Antibody variants against a putative GTP cyclohydrolase 1 type 2

The starting design is an antibody Fv modelled against a bacterial putative GTP cyclohydrolase 1 type 2, which it meets mainly through its heavy-chain loops. All structures and binding effects described here are computed, and none has been measured.

Target sequence: MYKLVFFVPESHKELVKEAIFNAGAGQFDGYEFCSWETLGTGQFRPLSGSQPFIGESGKIEQVNEYRVETICTNDTIKAAVSALKLAHPYEEPAYQYWLVNQEDF

Starting design: VH: QVQLVQSGAEVKKPGSSVKVSCKASGGTFEKYDYNWVRQAPGQGLEWMGGIVAIISRANYAQKFQGRVTITADKSTSTAYMELSSLRSEDTAVYYCARLPKRKRGSGEYLDVWGQGTTVTVSS VL: QSVLTQPPSASGTPGQRVTISCSGSSSNFGRYYINWYQQLPGTAPKLLIYDNNKRASGVPDRFSGSKSGTSASLAISGLQSEDEADYYCAAFDESLRAWVFGGGIKLTVL

The predicted pose of the binder on its target:
Amino acid sequence: MYKLVFFVPESHKELVKEAIFNAGAGQFDGYEFCSWETLGTGQFRPLSGSQPFIGESGKIEQVNEYRVETICTNDTIKAAVSALKLAHPYEEPAYQYWLVNQEDF
Amino acid sequence: QVQLVQSGAEVKKPGSSVKVSCKASGGTFEKYDYNWVRQAPGQGLEWMGGIVAIISRANYAQKFQGRVTITADKSTSTAYMELSSLRSEDTAVYYCARLPKRKRGSGEYLDVWGQGTTVTVSS
Amino acid sequence: QSVLTQPPSASGTPGQRVTISCSGSSSNFGRYYINWYQQLPGTAPKLLIYDNNKRASGVPDRFSGSKSGTSASLAISGLQSEDEADYYCAAFDESLRAWVFGGGIKLTVL
């Protein structure tokens, strides 16, 4: 089972969640559409080779965004990540996923 | 050059429906969200809803929930807005506008607008 | 009713600098960028300023935007007769989960 985490602005948060849930994310033990989210501050510094659409190269940028997490099976993670990328407002969405245990060895 | 070309003006009776088209050219249609904004005579701009074209997922302003349907047809590069149960206060110019994909940290803005479609609702 | 507040009108003479204001709240200006749209008489709106202070392609540098707290300003230096238009501020509002516009301000060039 995978934990899937991604970062999204409020304007697309519900749309991206719906897309990944319809792709099979968020199903757990008789529940569906399962997720957790929190508002936070994302931070990054664009490097000199990057396109500075977001700010000035060499300056630390800060953005308000939601960290959203959900759970996926091995069978759904690939489809969920594909749906995430398609629905996300950014060209390069920030996301990670990793294996988790929820039962005994 | 990206352009949004809308369907022509319409005159409708109260209680009927209208479907406005918005054809995109000069870009990859599915890379963008398409939004609908209306302007009643002598009034300001009012957002109605939008669609993420590549996954065909729409959202709507609460005021229009249940009366508006926004769709996208990738094969014709066309977005649609259908407004049902028309009333005289729905008389307005209806605009489509697009939201581009962007780099992280950029906000949201409508970079290209259609020419507008006048819808008149009268008995 | 518009969620963002703008004065209904403003005026200036050619060559002057004018400032157009817009007020919001924490649910929109507190967390989101402000955009400005220009609407010439009888035409569709056009993106003028995005991300608070960035000019859209083809917009002269005499247009500038700023945002401080829940207030935003559009400044036009060297006012020209062609600047006579309606100007709308816009932002996403998280409480309404919707795009919101100011009521628009009619700029008259005398």
């Amino acid at each position: 089972m995978y934990k899937l985490v991604f970062f999204v602005p409020e304007s697309h948060k519900e749309l991206v969640k719906e897309a990944i849930f319809n792709a099979g994310a968020g199903q757990f033990d008789g529940y569906e559409f399962c997720s957790w989210e929190t508002l936070g501050t994302g931070q990054f510094r664009p490097l000199s080779g990057s396109q500075p659409f977001i700010g000035e190269s060499g300056k630390i940028e800060q953005v308000n965004e939601y960290r959203v997490e959900t759970i996926c099976t091995n069978d759904t993670i690939k489809a969920a990540v594909s749906a995430l990328k398609l629905a996300h407002p950014y060209e390069e969405p920030a996301y990670q996923y990793w294996l988790v245990n929820q039962e005994d060895f | 050059q990206v352009q949004l070309v809308q369907s022509g003006a319409e005159v409708k009776k109260p209680g009927s429906s209208v479907k406005v088209s918005c054809k995109a050219s000069g870009g990859t249609f599915e890379k963008y969200d398409y939004n609908w904004v209306r302007q009643a005579p002598g009034q300001g701009l009012e957002w109605m809803g939008g669609i993420v074209a590549i996954i065909s997922r729409a959202n709507y302003a609460q005021k229009f929930q249940g009366r508006v349907t926004i769709t996208a047809d990738k094969s014709t590069s066309t977005a649609y807005m259908e407004l049902s149960s028309l009333r005289s206060e729905d008389t307005a110019v209806y605009y489509c506008a697009r939201l581009p994909k962007r780099k992280r940290g950029s906000g949201e803005y409508l970079d290209v607008w259609g020419q507008g479609t006048t819808v008149t609702v009268s008995s | 009713q518009s969620v963002l507040t703008q004065p209904p009108s403003a005026s200036g003479t050619p060559g002057q600098r004018v400032t157009i204001s817009c007020s919001g709240s924490s649910s929109n200006f507190g967390r989101y960028y402000i955009n400005w749209y220009q609407q010439l008489p009888g035409t569709a709106p056009k993106l003028l300023i995005y991300d608070n202070n960035k000019r859209a392609s083809g917009v002269p540098d005499r247009f500038s935007g700023s945002k401080s707290g829940t207030s935003a300003s559009l400044a036009i230096s060297g006012l020209q007769s062609e600047d006579e238009a309606d100007y709308y501020c816009a932002a996403f509002d998280e409480s309404l989960r919707a795009w919101v516009f100011g009521g628009g301000i009619k700029l008259t060039v005398l």

Numbering runs sequentially along each chain. In CDR-H2, heavy-chain Ile54, Ile55, Arg57 and Asn59 lie against the target's helical residues Leu86, Ala87, Glu18 and Leu15, respectively. In CDR-H3, heavy-chain Lys101 and Arg102 hydrogen-bond to the target backbone between Leu86 and Glu91, while heavy-chain Lys103 and Arg104 form salt bridges with target Glu91 and Glu65. Heavy-chain Asp33 and Glu108 hydrogen-bond to target His12, and the light chain touches target Glu10, Ser11 and Leu39. Each variant is built on the best design so far, called the working design.

1. Do heavy-chain Pro100→Gln and Gly105→Leu reduce affinity for the target? Prediction: Yes, greatly, and both are dropped. The proline only grazes target Pro89, and the glycine sits close to target Phe44, Ile54, Val63 and Tyr90. The variant cannot be placed reliably on the target. Leucine may crowd that patch, or losing proline or glycine may alter the loop's shape, but the swaps cannot be judged separately.

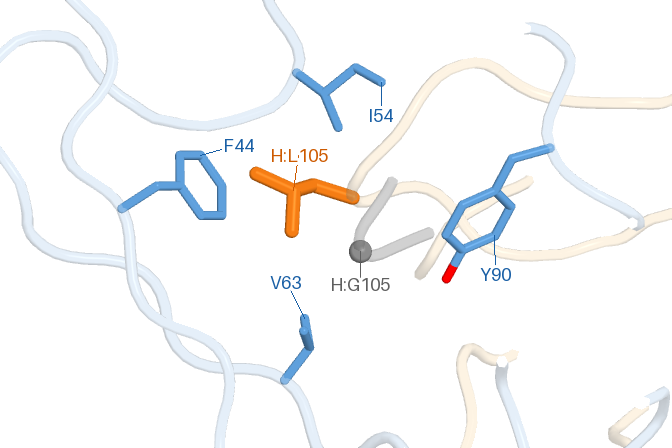
Heavy-chain Gly105→Leu near target Phe44, Ile54, Val63 and Tyr90, with the old residue gray, the new one orange and target residues blue. Throughout, dashed lines are the polar contacts of just the one model drawn; the text counts only contacts that most of the models share.

2. Does the heavy-chain Arg104→Glu variant bind less well than the working design? Prediction: Yes, less well, so arginine stays. Arginine rests against target Phe44 and Tyr90 and pairs with target Glu65. The glutamate variant has no dependable bound model, but replacing a salt bridge with like charges is a plausible cause.

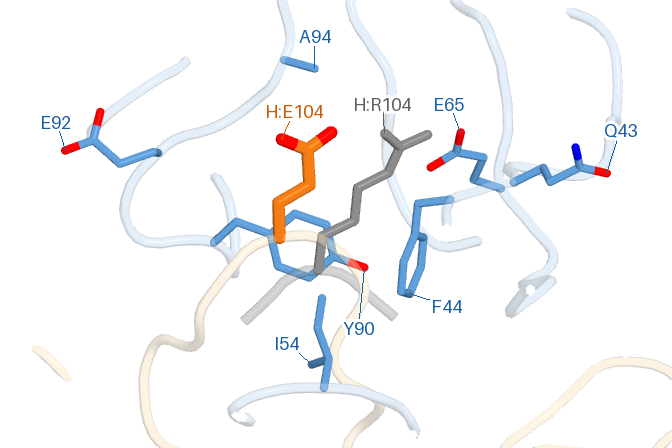
Heavy-chain Arg104→Glu with target Phe44, Glu65 and Tyr90.

3. Do heavy-chain Arg104→Pro and light-chain Arg97→Phe weaken or strengthen the grip? Prediction: Neither, it is essentially unchanged, and the pair is not kept. Proline still meets target Phe44 and Tyr90 but gives up the salt bridge. Light-chain Arg97 hardly reaches target Glu10 and Glu14, whereas phenylalanine lies against target Leu15. The binder shifts, rearranging its CDR-H2 contacts and losing the hydrogen bond from heavy-chain Asp33 to target His12. A gain from one swap may offset a loss from the other.

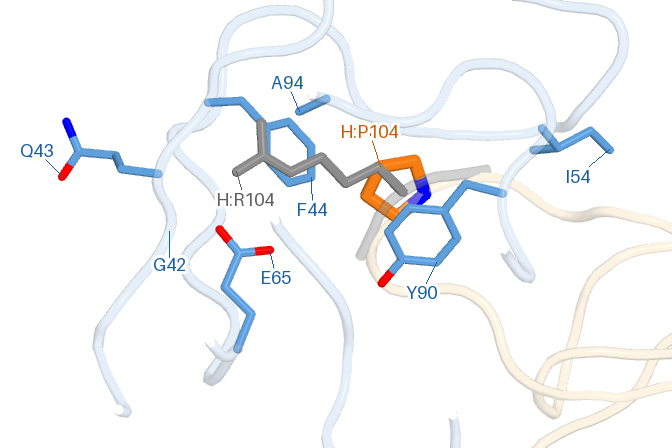
Heavy-chain Arg104→Pro with target Phe44, Glu65 and Tyr90.

4. Where does the variant with heavy-chain Lys101→Trp and Arg104→Trp land relative to the working design? Prediction: Far below it, and it is set aside. The swaps remove a lysine that hydrogen-bonds to the backbone of target Leu86 and His88, along with the arginine paired with target Glu65. No trustworthy bound arrangement emerges, so lost charge and excess bulk are only possible explanations.

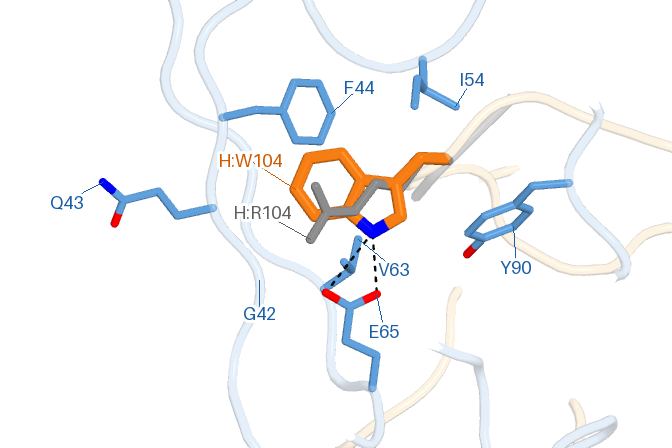
Heavy-chain Arg104→Trp with target Phe44, Val63, Glu65 and Tyr90.

5. Does light-chain Arg97→Lys reduce affinity? Prediction: No, it leaves it about as is, and the working design stands. Arginine's faint contact with target Glu10 and Glu14 disappears. Elsewhere, small contacts come and go: heavy-chain Val52 meets target Leu15, for example, while heavy-chain Ile55 leaves target Ala87. Neither positive side chain seems to contribute much here.

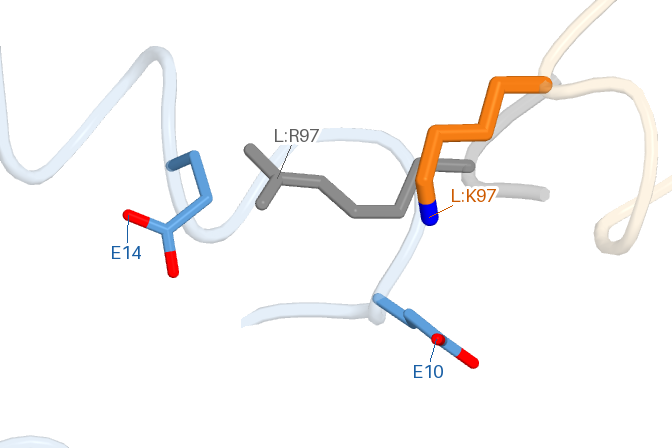
Light-chain Arg97→Lys with target Glu10 and Glu14.

6. Does the light-chain Tyr32→Asn variant bind less well than the working design? Prediction: No, about as well, though it is not adopted. Tyrosine merely brushes target Glu10, and asparagine makes no lasting contact. The ring therefore appears dispensable at this edge of the interface.

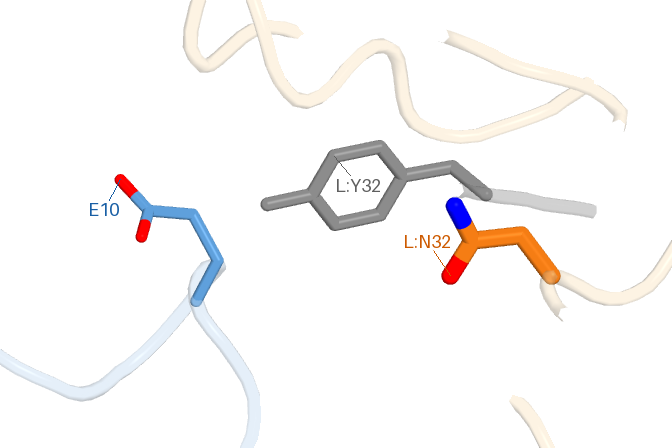
Light-chain Tyr32→Asn with target Glu10.

7. Do light-chain Tyr32→Asn and Tyr33→Phe together weaken or strengthen the grip? Prediction: Neither, and both tyrosines stay. They only skim target Glu10 and Val63, respectively, and neither replacement holds a steady contact. The hydroxyl of light-chain Tyr33 seems to matter as little as its neighbour's ring.

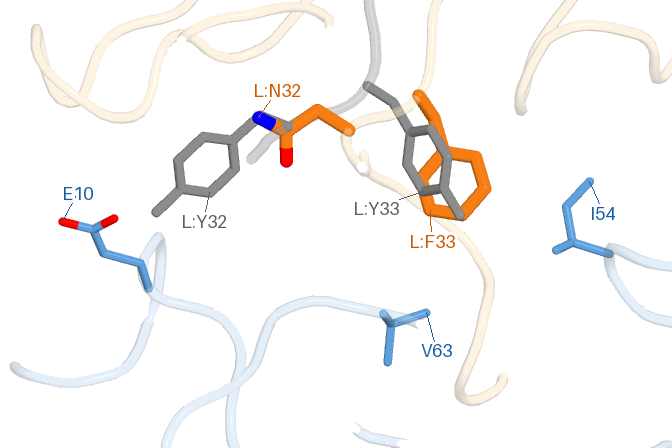
Light-chain Tyr32→Asn and Tyr33→Phe with target Glu10, Ile54 and Val63.

8. Where does heavy-chain Arg104→Lys, combined with light-chain Lys54→Ala and Phe92→Tyr, land relative to the working design? Prediction: Below it, so none is kept. The new lysine preserves the bridge to target Glu65 and the contact with Tyr90, but misses Phe44. Light-chain Ala54 loses only a glancing touch on target Gly55, and light-chain Tyr92 still covers target Glu10 and Ser11. Arginine's flat guanidinium group may suit the aromatic patch better than an amine, although the other swaps could share the blame.

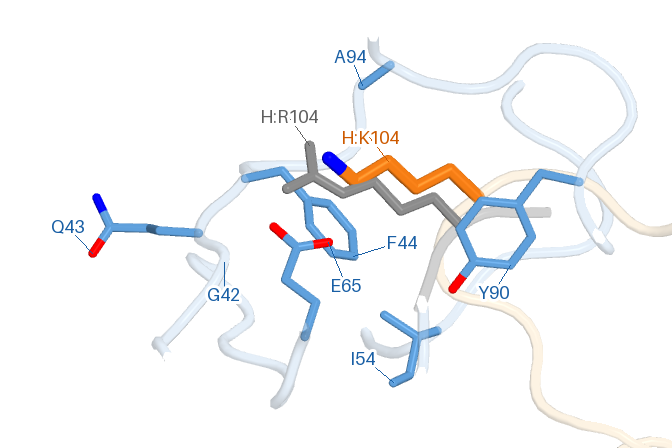
Heavy-chain Arg104→Lys with target Phe44, Glu65 and Tyr90.

9. Does heavy-chain Asn59→Gln reduce affinity? Prediction: No, it stays about the same, and asparagine remains. Both amides rest against target Leu15, so the extra methylene apparently offers this hydrophobic neighbour little that is new.

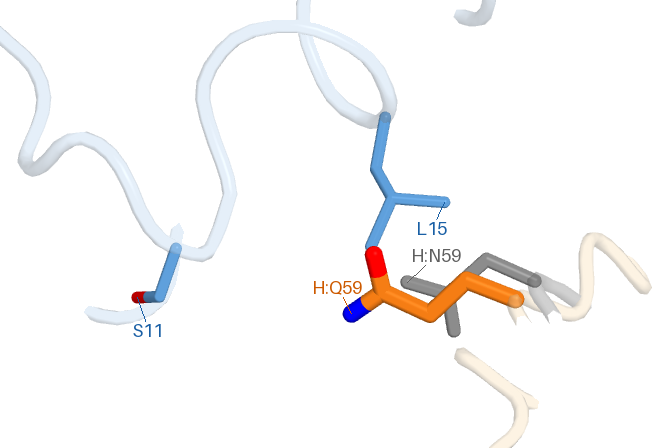
Heavy-chain Asn59→Gln with target Ser11 and Leu15.

10. Does the light-chain Tyr32→Arg variant bind less well than the working design? Prediction: No, about equally well, and it is not carried forward. Tyrosine's nearness to target Glu10 might suggest a salt bridge for arginine, but no stable contact forms. A nearby opposite charge does not guarantee a pairing.

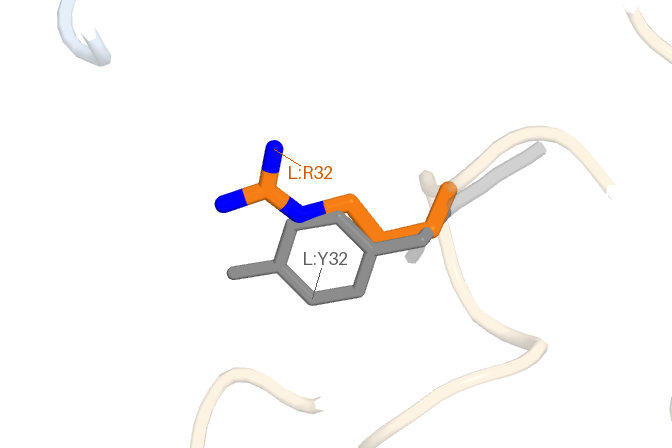
Light-chain Tyr32→Arg, with the old binder laid onto the new pose and no target residue near enough to draw.

11. Do heavy-chain Lys31→Ala and Asn59→Gly weaken or strengthen the grip? Prediction: They strengthen it, and this becomes the working design. Alanine settles against target Leu86, where lysine has no steady partner. Glycine gives up asparagine's contact with target Leu15, which heavy-chain Val52 and Ile55 now meet. Heavy-chain Ile54 takes over target Ala87, while heavy-chain Asp33 loses its hydrogen bond to target His12. Smaller side chains may let the loops fit the hydrophobic helical surface better, though neither swap is tested alone.

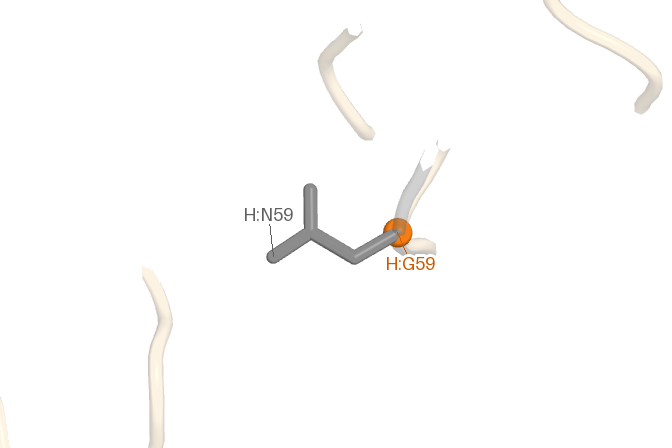
Heavy-chain Asn59→Gly, with the old binder laid onto the new pose and no target residue near enough to draw.

12. Where does the variant with heavy-chain Gly59→Asn and Arg102→Ile plus light-chain Arg97→Phe land? Prediction: Above the working design, which it replaces. The restored asparagine, like the glycine, has no steady contact. Isoleucine keeps the backbone hydrogen bonds to target Pro89 and Glu91 and lies against Tyr90, a contact arginine has by now lost. Phenylalanine covers target Ser11, His12 and Leu15 from a previously idle position, and heavy-chain Lys101 gains contact with target His88 and Pro89. Added nonpolar burial probably helps, but the credit belongs to the set.

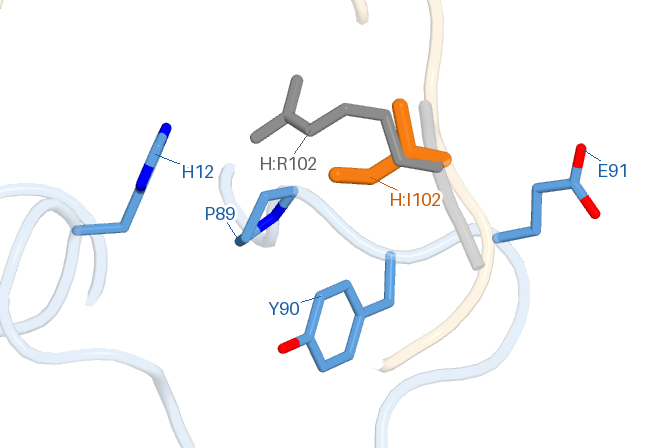
Heavy-chain Arg102→Ile with target His12, Pro89, Tyr90 and Glu91.

13. Do heavy-chain Arg104→Phe and Glu108→Tyr, with light-chain Phe97→Met, reduce affinity? Prediction: Yes, they reduce it and are dropped. The new phenylalanine touches target Phe44, Val63 and Tyr90 but cannot pair with Glu65. Methionine keeps target Ser11 while losing His12 and Leu15. Tyrosine hydrogen-bonds to target Ser11 and His12 and reaches Pro89, whereas glutamate now only grazes His12. Those gains apparently fail to repay the losses.

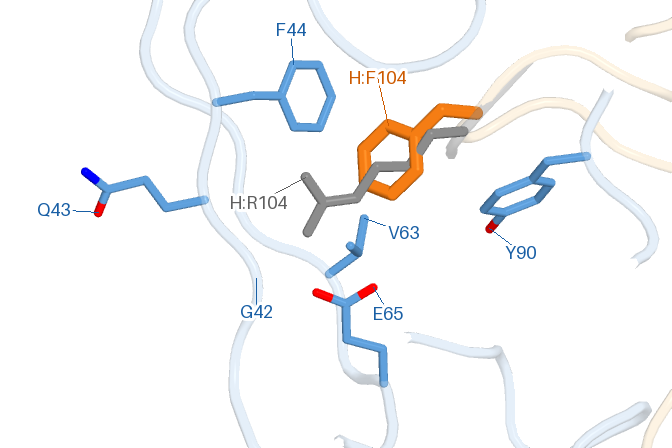
Heavy-chain Arg104→Phe with target Phe44, Val63, Glu65 and Tyr90.

14. Does the variant with heavy-chain Arg104→Pro and Glu108→Leu bind less well than the working design? Prediction: Yes, less well, and it is set aside. Proline retains target Tyr90 but loses Phe44 and the Glu65 bridge. Leucine makes fuller contact with target His12 than glutamate does, which seemingly cannot make up for the missing arginine.

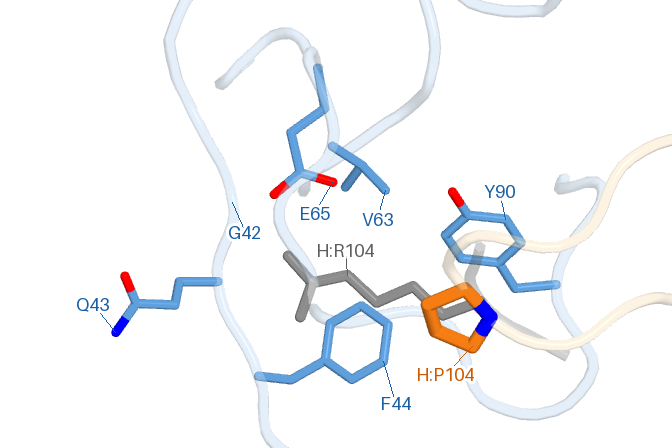
Heavy-chain Arg104→Pro with target Phe44, Val63, Glu65 and Tyr90.

15. Does heavy-chain Leu99→Pro weaken or strengthen the grip? Prediction: It strengthens it, and proline joins the working design. Neither residue steadily touches the target, so direct contact does not explain the gain. Heavy-chain Thr28 and Ala31 now lie against target Leu86 in place of heavy-chain Glu30, heavy-chain Ile54 reaches target Ala19, and heavy-chain Lys101 eases off target His88. Proline may restrain the base of CDR-H3 and adjust how the neighbouring loops sit.

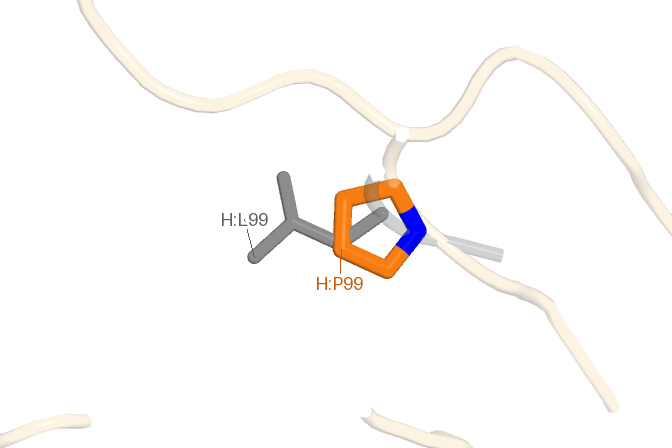
Heavy-chain Leu99→Pro, with no target residue near enough to draw.

16. Where does the heavy-chain Ile55→Val variant land relative to the working design? Prediction: On par, so isoleucine stays. The shorter valine keeps target Glu18 and Ala19 but loses Leu15. Heavy-chain Arg57 picks up that leucine, which may compensate.

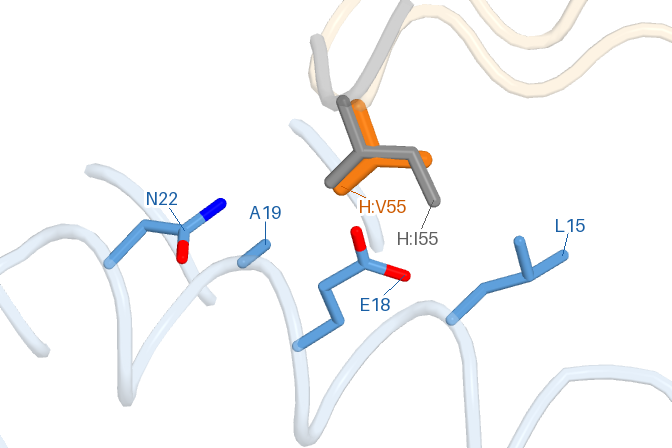
Heavy-chain Ile55→Val with target Leu15, Glu18, Ala19 and Asn22.

17. Do heavy-chain Ala31→Thr and Arg104→Tyr reduce affinity? Prediction: Yes, sharply, and neither is kept. Threonine scarcely reaches target Leu86, against which alanine rests. Tyrosine meets target Phe44 and Pro52 but loses Tyr90 and the Glu65 bridge. The binder shifts, taking heavy-chain Thr28 off target Leu86 and heavy-chain Ile54 off target Ala19 and Ala83. Disturbing both patches at once may explain the size of the drop.

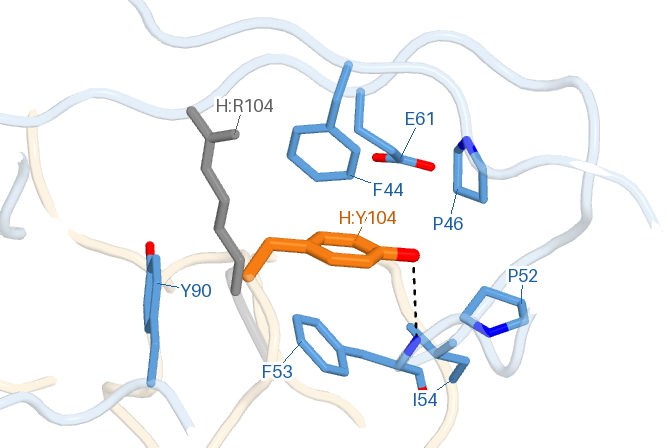
Heavy-chain Arg104→Tyr with target Phe44, Pro52 and Tyr90.

The best design overall is variant 15, which is predicted to bind far better than the start and has a confidently modelled interface. It carries heavy-chain Lys31→Ala, Leu99→Pro and Arg102→Ile, together with light-chain Arg97→Phe.

Final design: VH: QVQLVQSGAEVKKPGSSVKVSCKASGGTFEAYDYNWVRQAPGQGLEWMGGIVAIISRANYAQKFQGRVTITADKSTSTAYMELSSLRSEDTAVYYCARPPKIKRGSGEYLDVWGQGTTVTVSS VL: QSVLTQPPSASGTPGQRVTISCSGSSSNFGRYYINWYQQLPGTAPKLLIYDNNKRASGVPDRFSGSKSGTSASLAISGLQSEDEADYYCAAFDESLFAWVFGGGIKLTVL

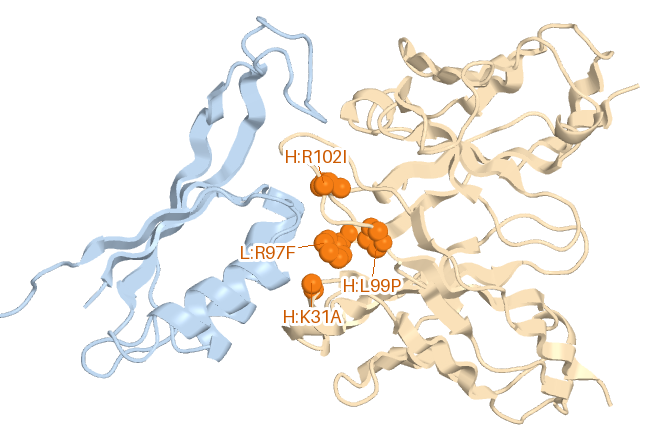
The final complex, with the target pale blue, the binder pale orange and side chains that differ from the start as orange spheres.

For this target, the predictions favor a CDR-H3 that hydrogen-bonds along the target backbone from Leu86 to Glu91, with lysine at heavy-chain 101, a hydrophobic residue such as isoleucine at heavy-chain 102, and heavy-chain Lys103 paired with target Glu91. Heavy-chain 104 is best served by arginine, which both lies against target Phe44 and Tyr90 and pairs with Glu65. No variant replacing it comes out ahead.

On the target's helices, the predictions favor mostly nonpolar cover. Heavy-chain Thr28 and a small Ala31 meet target Leu86, while heavy-chain Val52, Ile54 and Ile55 span target Leu15, Ala19, Ala83 and Ala87, flanked by heavy-chain Arg57 pairing with target Glu18. An aromatic ring at light-chain 97 covers target Ser11, His12 and Leu15, and proline at heavy-chain 99 appears to help indirectly.

The swaps tried at light-chain 32 and 33 make little predicted difference. The predictions disfavor a negative charge at heavy-chain 104 and, on the evidence of combined swaps only, aromatic rings there, bulky replacements at heavy-chain 101 or 105, and the loss of heavy-chain Pro100.